# Fitting a minibinder to a bacterial dehydratase

A glutamate sits in oily company on this bacterial beta-hydroxyacyl-ACP dehydratase, sharing its helix with valines and leucines. A binder covering that helix meets a charged group and a hydrophobic surface side by side, with strands and loops around them.

The target sequence: MKFYLVDRIERIEPGKRIVGAKSLSLAEEYLADHFPAFPVLPGVLMLEAMVQTAAWLLRIEQNWANSLIELSAARNVRYGSFVAPGHSLRVEVELVELAGRTAAFKGVGVVDGERQAVQGRLELRCFNVADISPAAGGADEKIVAQLKERFRLIGGPEALAAARAG

The starting minibinder, 73 residues long: SQELLDQLVVTQWKKRYARDLLDAFLKNAKNFKGGVRPFSIEQLTAVMNPRMDGYQAEIDRLKQLIKEEEEAQ

Predicted starting complex, target first:
């Protein structure tokens, strides 16, 4: 919850791709500790923004069947332009393959509409708390409910509705 | 309680997720275009340290609570 990076879902093409955004603010704690004279979005968080954006598309494709989604591999990741405070990283993620509990994605993050800040290939894996703790007492349902509320707050349902109307 | 066990599993997963994300980044950290050097490994670790330390503290707290429940039975 407190480590959500994607602030807005701008576009969804079900089964194909998703566009999200992360706006950078000087109020973010890690900037004060992370080069206060050169405050930019750290590369590890650019990678996480791609993972979180991909996870939203995967959740939609699986009809929220899994509560936990993690990065299993990242390949050919390249970093370019920095993202400074007052600017946004726009992340576009394309679904390449979905097979069972794993999915492959191609991601790119741009700043100011043109400059690439990050790109890469991602493999994500999904599962439930019940897969680890079979006597689970509803933890998966609680996690999914919280994720659906976040999805609503960042414009997810509106982006889905727009895609389905078209 | 099952609720505490589930919380422990989720928190352990959150720490692993954070660790795996950092490791994936570090594997690719030299791939900067445009000539600006990446942050040092120490600085990159420090960015993620508060998150991972917070999860470890919660893991320790949950383990202690579970132990106390077992001793009370």

Every structure and every effect on binding described here was computed, not measured.

In the starting complex, that glutamate, the target's Glu48, took a hydrogen bond from the binder's Tyr17 and formed a salt bridge with the binder's Arg51. The binder's first helix stretched from the target's Ala135 to its Val77. A binder loop then passed the target's Tyr79, and a second helix returned by way of the target's His34 and Phe35. This was the initial working design, meaning the best so far, on which each new design was built and against which it was judged. All substitutions were in the binder.

## Along the first helix

Gln2→Val with Asp20→Glu made predicted binding far weaker. Gln2 had rested against the target's Ala135 and Ala136, while Asp20 only grazed the target's Leu71. Valine is less comfortable in a helix than glutamine, and glutamate carries its negative charge farther out than aspartate. Either might have mattered, but the variant could not be placed reliably on the target, and the pair was dropped.

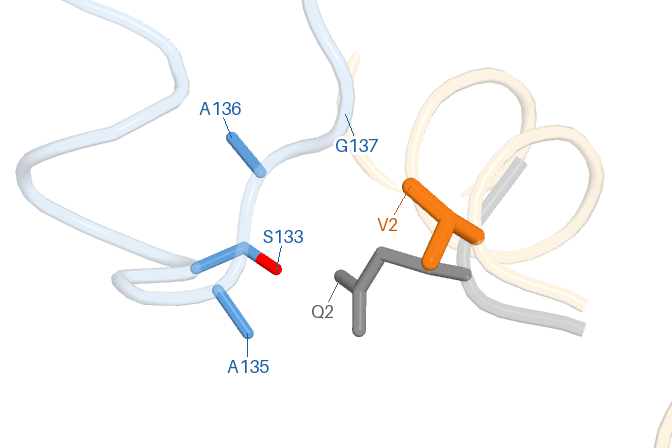
Gln2→Val near the target's Ala135 and Ala136, with the variant laid onto the earlier pose, the old side chain in gray, the new in orange and target residues in blue. Dashes in these pictures mark polar contacts in a single prediction; the text follows the consensus of the predictions, so the two can differ.

Gln2→Leu with Asn28→Leu was also predicted to diminish binding greatly. Asn28 had lain against the target's Val77, at the opposite end of the helix from Gln2. Both substitutions replaced an amide with a hydrocarbon that cannot form hydrogen bonds. With no dependable complex to inspect, neither could be singled out.

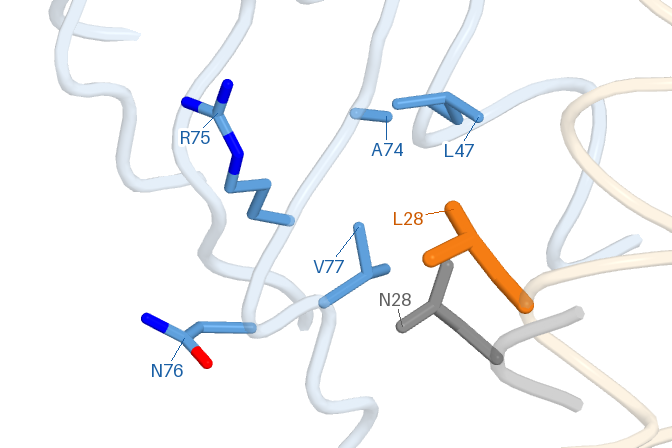
Asn28→Leu beside the target's Ala74, Arg75, Asn76 and Val77.

Predicted binding was much weaker with Val9→Leu and Phe25→Gly. Val9 had contacted the target's Val129 and Ile132, and the ring of Phe25 had covered the target's Gly43, Val44 and Tyr79. The new binding position was uncertain. Glycine seemed the likelier cause, since it removes the whole ring and loosens a helix, but it was not tested alone.

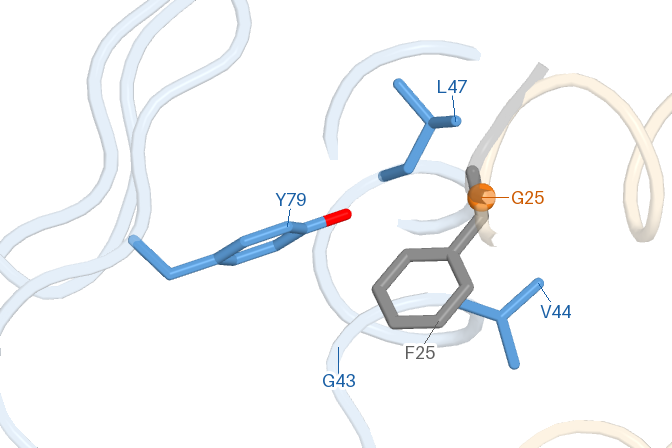
Phe25→Gly facing the target's Gly43, Val44, Leu47 and Tyr79.

Leu21→Ile, on its own, was predicted to diminish binding sharply. Leu21 had nestled against Val44, Leu47 and Glu48 on the target's helix, and with isoleucine the binder found no convincing position. The two side chains have the same atoms, but isoleucine branches one carbon nearer the backbone. This surface therefore appeared to need a particular shape as well as hydrophobicity.

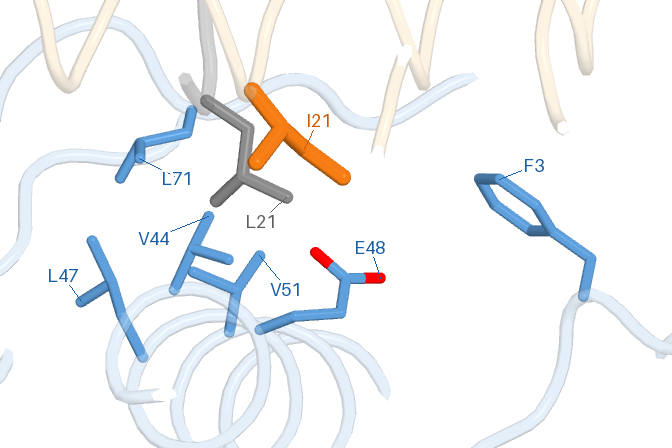
Leu21→Ile among the target's Val44, Leu47, Glu48, Val51 and Leu71.

Val9→Ile with Asp20→Gln left predicted binding about the same. Ile9 kept valine's contacts with the target's Val129 and Ile132, and Gln20 only brushed the target's Glu70 and Leu71. The binder's Asp6 lost its hydrogen bond to the backbone of the target's Gly137, with no evident net cost. Both positions seemed to have some latitude, but the starting sequence remained the working design.

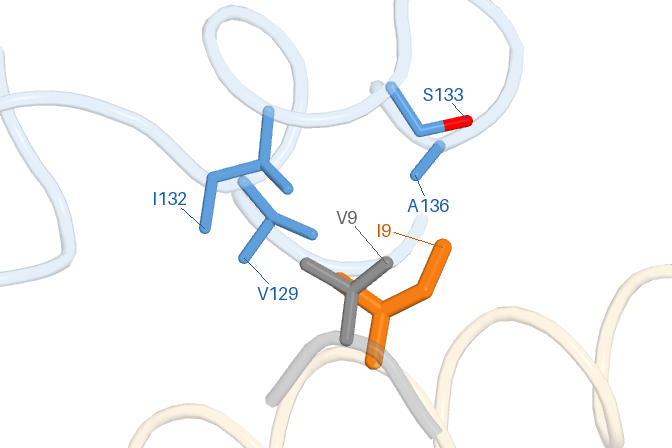
Val9→Ile next to the target's Val129, Ile132, Ser133 and Ala136.

## Around the target's Glu48 and Tyr79

Combining Leu21→Ile with Arg51→Gln gave far weaker predicted binding. Arg51 had leaned on the target's Phe3 while pairing with Glu48, and neutral glutamine cannot make that salt bridge. No trustworthy complex emerged. Because isoleucine at position 21 had already been so damaging alone, this design said little about the arginine.

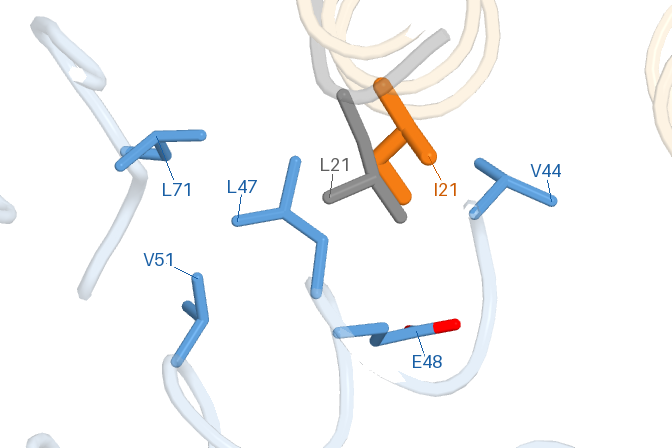
Leu21→Ile, with the variant laid onto the earlier pose, near the target's Val44, Leu47 and Glu48.

Asn28→Gln with Lys33→Pro was predicted to diminish binding severely. The longer Gln28 reached the backbone of the target's Ala74, Asn76 and Val77 with hydrogen bonds. However, Lys33 had been bonded backbone to backbone with the target's Tyr79, and Pro33 held no steady contact. The binder shifted, losing the hydrogen bonds from its Tyr17 to the target's Glu48 and from its Asp6 to the target's Gly137. Proline lacks a backbone NH and restricts the chain's shape, so it plausibly disrupted the loop, although glutamine could also have contributed to the shift.

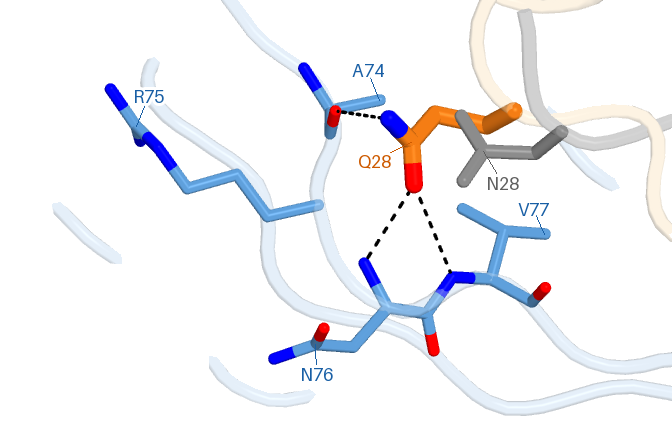
Asn28→Gln alongside the target's Ala74, Arg75, Asn76 and Val77.

With Tyr17→Asn and Arg51→Lys, predicted binding became much weaker. These substitutions altered both polar partners of the target's Glu48, and the binder's placement became unreliable. Asparagine is far shorter than tyrosine and lacks the ring that had lain against the target's Glu70. Lysine keeps the positive charge but gives up arginine's broad hydrogen-bonding tip. Together they may have left Glu48 poorly partnered.

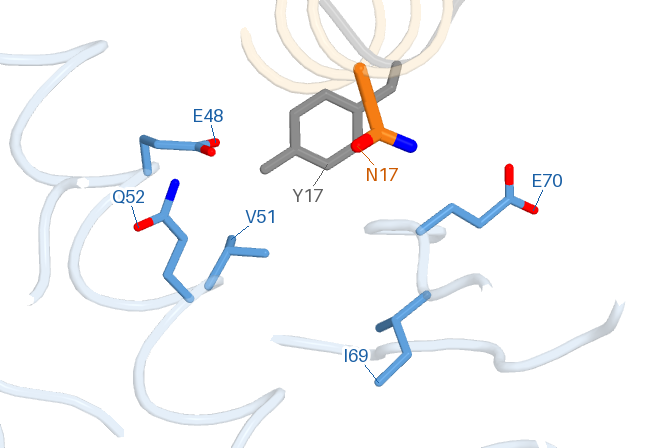
Tyr17→Asn near the target's Glu48, Gln52 and Glu70.

Leu21→Met with Leu22→Met likewise made predicted binding far weaker. Leu22 had only skimmed the target's Val44, whereas Leu21 had sat firmly against the target's helix. The variant had no well-defined position. Flexible, unbranched methionine may have been a poor match at position 21, though an effect of Met22 on the binder's own fold was also possible.

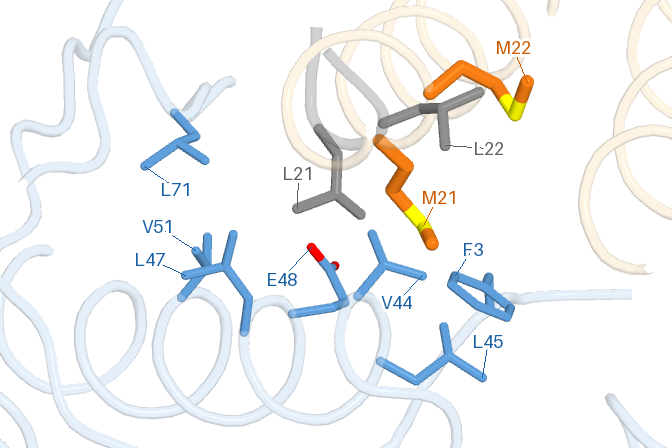
Leu21→Met and Leu22→Met by the target's Val44, Leu45, Leu47 and Glu48.

Gln2→Tyr with Lys33→Thr was predicted to diminish binding by a wide margin. Tyrosine put a bulky ring where glutamine had met the target's Ala135 and Ala136. Threonine could in principle have kept the backbone bond to the target's Tyr79, but no reliable complex was available to check. The cause remained unclear, and the working design was still the starting sequence.

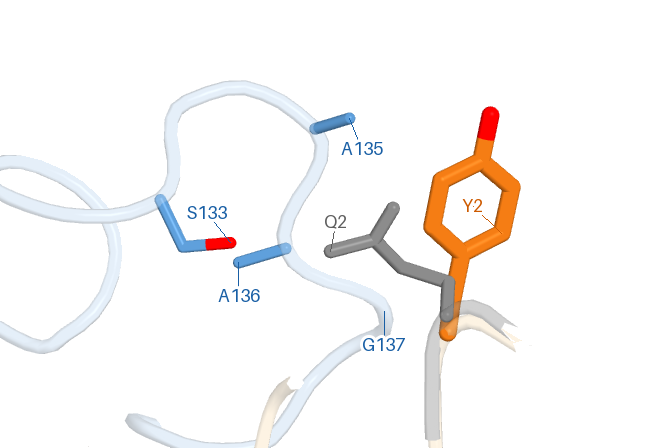
Gln2→Tyr, with the variant laid onto the earlier pose, beside the target's Ala135 and Ala136.

## The binder's connecting loop

Val36→Arg was predicted to boost binding. Val36 had touched the target's Phe82, whereas Arg36 made no lasting contact with the target, and the binder's Phe39 gained a contact with Phe82. Arginine is well suited to facing water and may have let the loop settle differently, though the contacts did not fully explain the gain. Arg36 was carried forward into the new working design.

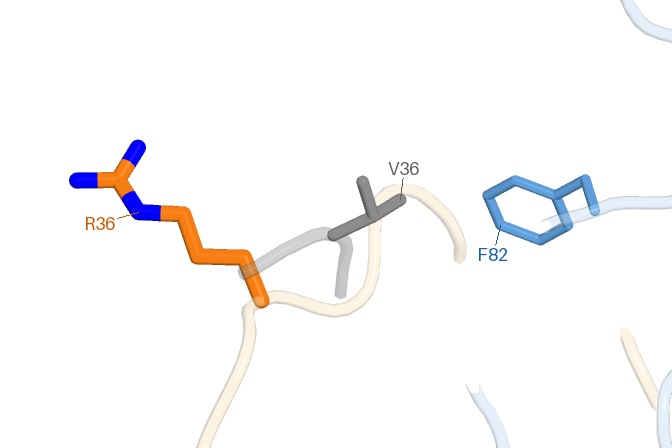
Val36→Arg near the target's Phe82.

Adding Phe32→His and Pro38→Leu made predicted binding far weaker. Phe32 had pressed against the target's Tyr79, which the smaller, more polar histidine scarcely reached. Leu38 kept proline's contact with the target's Phe82 and added Tyr79, and the first helix also gained contacts. Yet the binder's Phe39 left the target's Phe38 and Val40, and its Arg51 lost the salt bridge to Glu48. The added contacts apparently could not offset those losses, and neither substitution was kept.

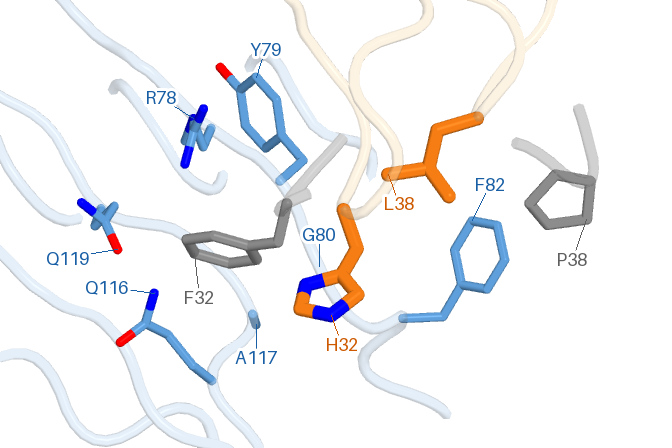
Phe32→His and Pro38→Leu around the target's Arg78, Tyr79, Gly80 and Phe82.

Predicted binding was essentially unchanged by Phe32→Tyr. The new ring lay against the target's Tyr79 as the old one had, suggesting that the six-membered aromatic ring did the work and the hydroxyl was simply tolerated. The working design retained phenylalanine.

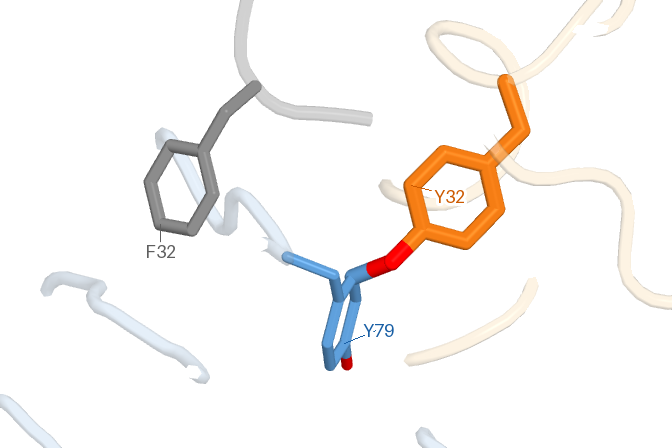
Phe32→Tyr beside the target's Tyr79, with the old binder laid onto the new pose.

## Where both helices meet the target

Leu44→Arg made little difference to predicted binding. On the binder's second helix, Leu44 had made only glancing contact with the target's Phe35, Pro42, Gly43 and Val44. Arginine was similarly loose against the target's His34, Pro42 and Val44, while the binder's Phe39 slipped off the target's Val40. Neither large side chain seemed to make much use of this spot, and leucine stayed.

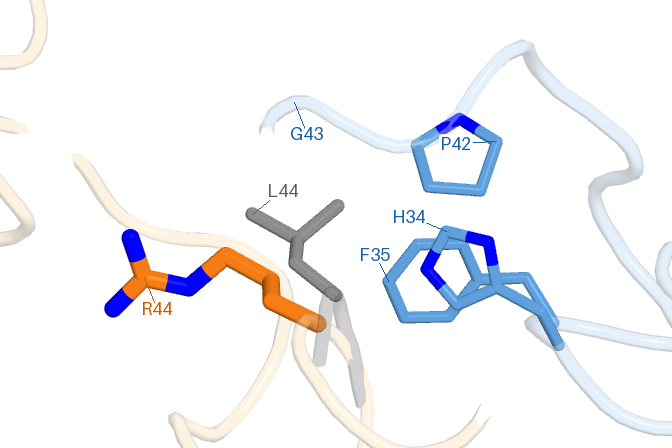
Leu44→Arg near the target's His34, Phe35, Pro42 and Gly43.

Leu21→Arg with Asn28→Trp was predicted to diminish binding drastically. Arginine brought a long, charged side chain to the place where leucine had fitted against the target's Val44 and Leu47, and the nearby Glu48 evidently offered no rescue. In the working design, Asn28 hydrogen-bonded to the backbone of the target's Ala74, a job that bulky tryptophan would probably do poorly. The complex was too uncertain to apportion the loss.

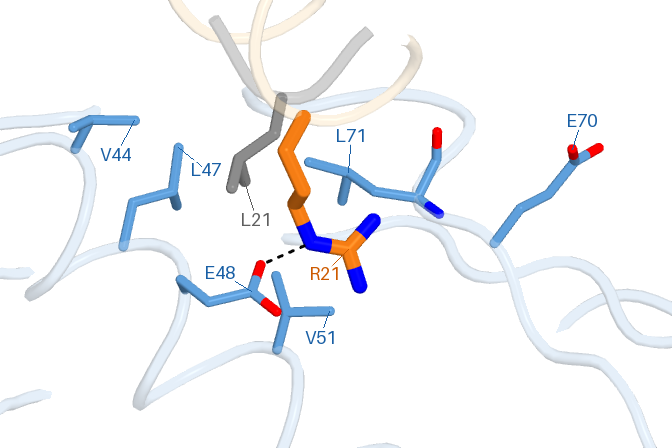
Leu21→Arg among the target's Val44, Leu47, Glu48, Val51 and Glu70.

Pro50→Leu with Arg51→Asp yielded much weaker predicted binding. Leu50 settled against the target's His34, which proline had hardly reached. Asp51, however, lost the salt bridge to the target's Glu48 and only grazed its Lys2, Phe3 and His34. Contacts also rearranged at the start of the first helix. Replacing a positive partner of Glu48 with a negative one was the most plausible cause, though the pair was not separated.

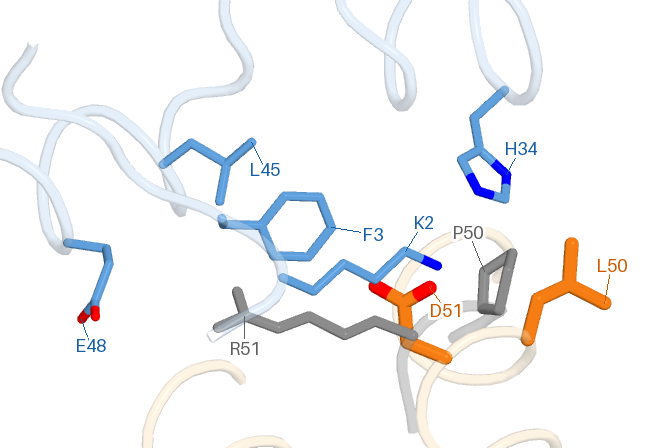
Arg51→Asp and Pro50→Leu near the target's Lys2, Phe3, His34 and Glu48.

Predicted binding was also far weaker for Leu21→Met with Asn28→Lys. Two long, flexible side chains replaced the compact leucine on the target's helix and the short amide at the target's Ala74 and Val77, and the binder could not be positioned with confidence. Both designs containing Met21 had fared badly, which cast suspicion on it without isolating it.

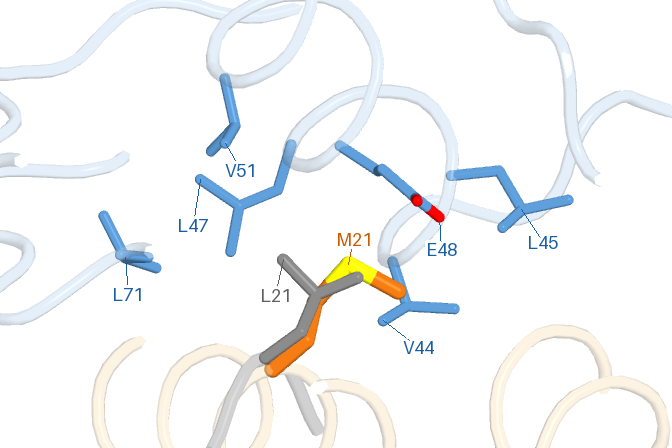
Leu21→Met, with the variant laid onto the earlier pose, near the target's Val44, Leu47 and Glu48.

Leu44→Ser with Pro50→Lys made predicted binding stronger. Where leucine had merely brushed the surface, the binder's Ser44 hydrogen-bonded to the backbone of the target's Gly43 and Val44 and tucked against that valine. Those residues begin a helix, where backbone groups often lack partners and a small hydroxyl can fit closely. Lys50 traded proline's faint contact with the target's His34 for salt bridges to its Glu29 and Asp33, and removing proline may also have steadied the binder's helix.

Among the changes elsewhere, the binder's Glu3 gained a salt bridge with the target's Lys142, and its Val10 took over from Val9 against the target's Val129. Both substitutions made plausible contributions, so neither could take sole credit, and both were carried forward.

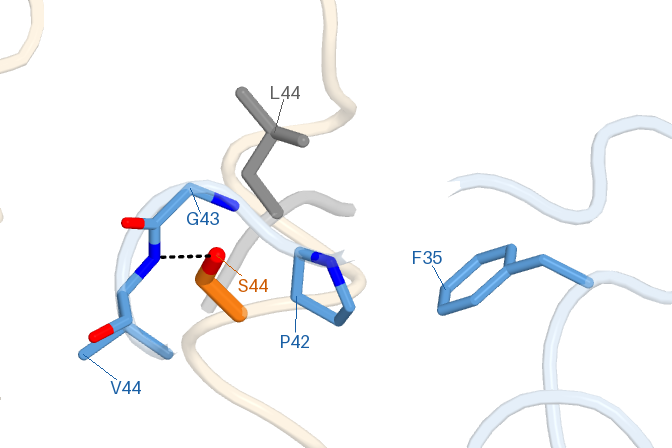
Leu44→Ser beside the target's Phe35, Pro42, Gly43 and Val44.

## The whole interface

The best design overall carried Val36→Arg, Leu44→Ser and Pro50→Lys, and its predicted binding was stronger than that of the start, with a confidently modelled interface.

Its sequence: SQELLDQLVVTQWKKRYARDLLDAFLKNAKNFKGGRRPFSIEQSTAVMNKRMDGYQAEIDRLKQLIKEEEEAQ

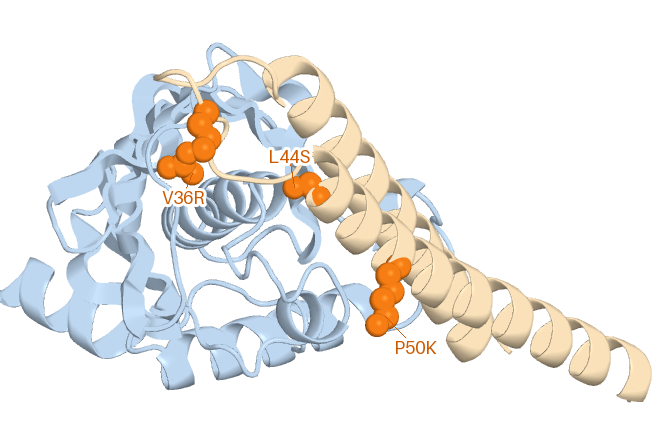
The final complex, with the target in pale blue, the binder in pale orange and the side chains that differ from the start as orange spheres.

The predictions favored a binder with a closely fitted hydrophobic center: leucine at position 21 against the target's Val44 and Leu47, and phenylalanine at 25 against its Gly43, Val44 and Tyr79. Beside that center, the best designs kept Tyr17 and Arg51 as partners for the target's Glu48. They also kept a short amide at 28, a six-membered aromatic ring at 32, and a backbone at 33 able to pair with the target's Tyr79. The binder's Trp13 and Arg16 engaged the target's Glu70 but were never varied.

Around the edges, the predictions favored polar side chains: arginine at 36 and, in combination, a small hydroxyl at 44 for the start of the target's helix and a positive charge at 50 for its Glu29 and Asp33.

The clearest thing to avoid was reshaping position 21, where even isoleucine alone greatly weakened predicted binding. Designs that removed the ring at 25, put proline at 33, replaced Gln2 or Asn28, or disturbed the partners of Glu48 also fared poorly, although those warnings came from paired substitutions and were less certain.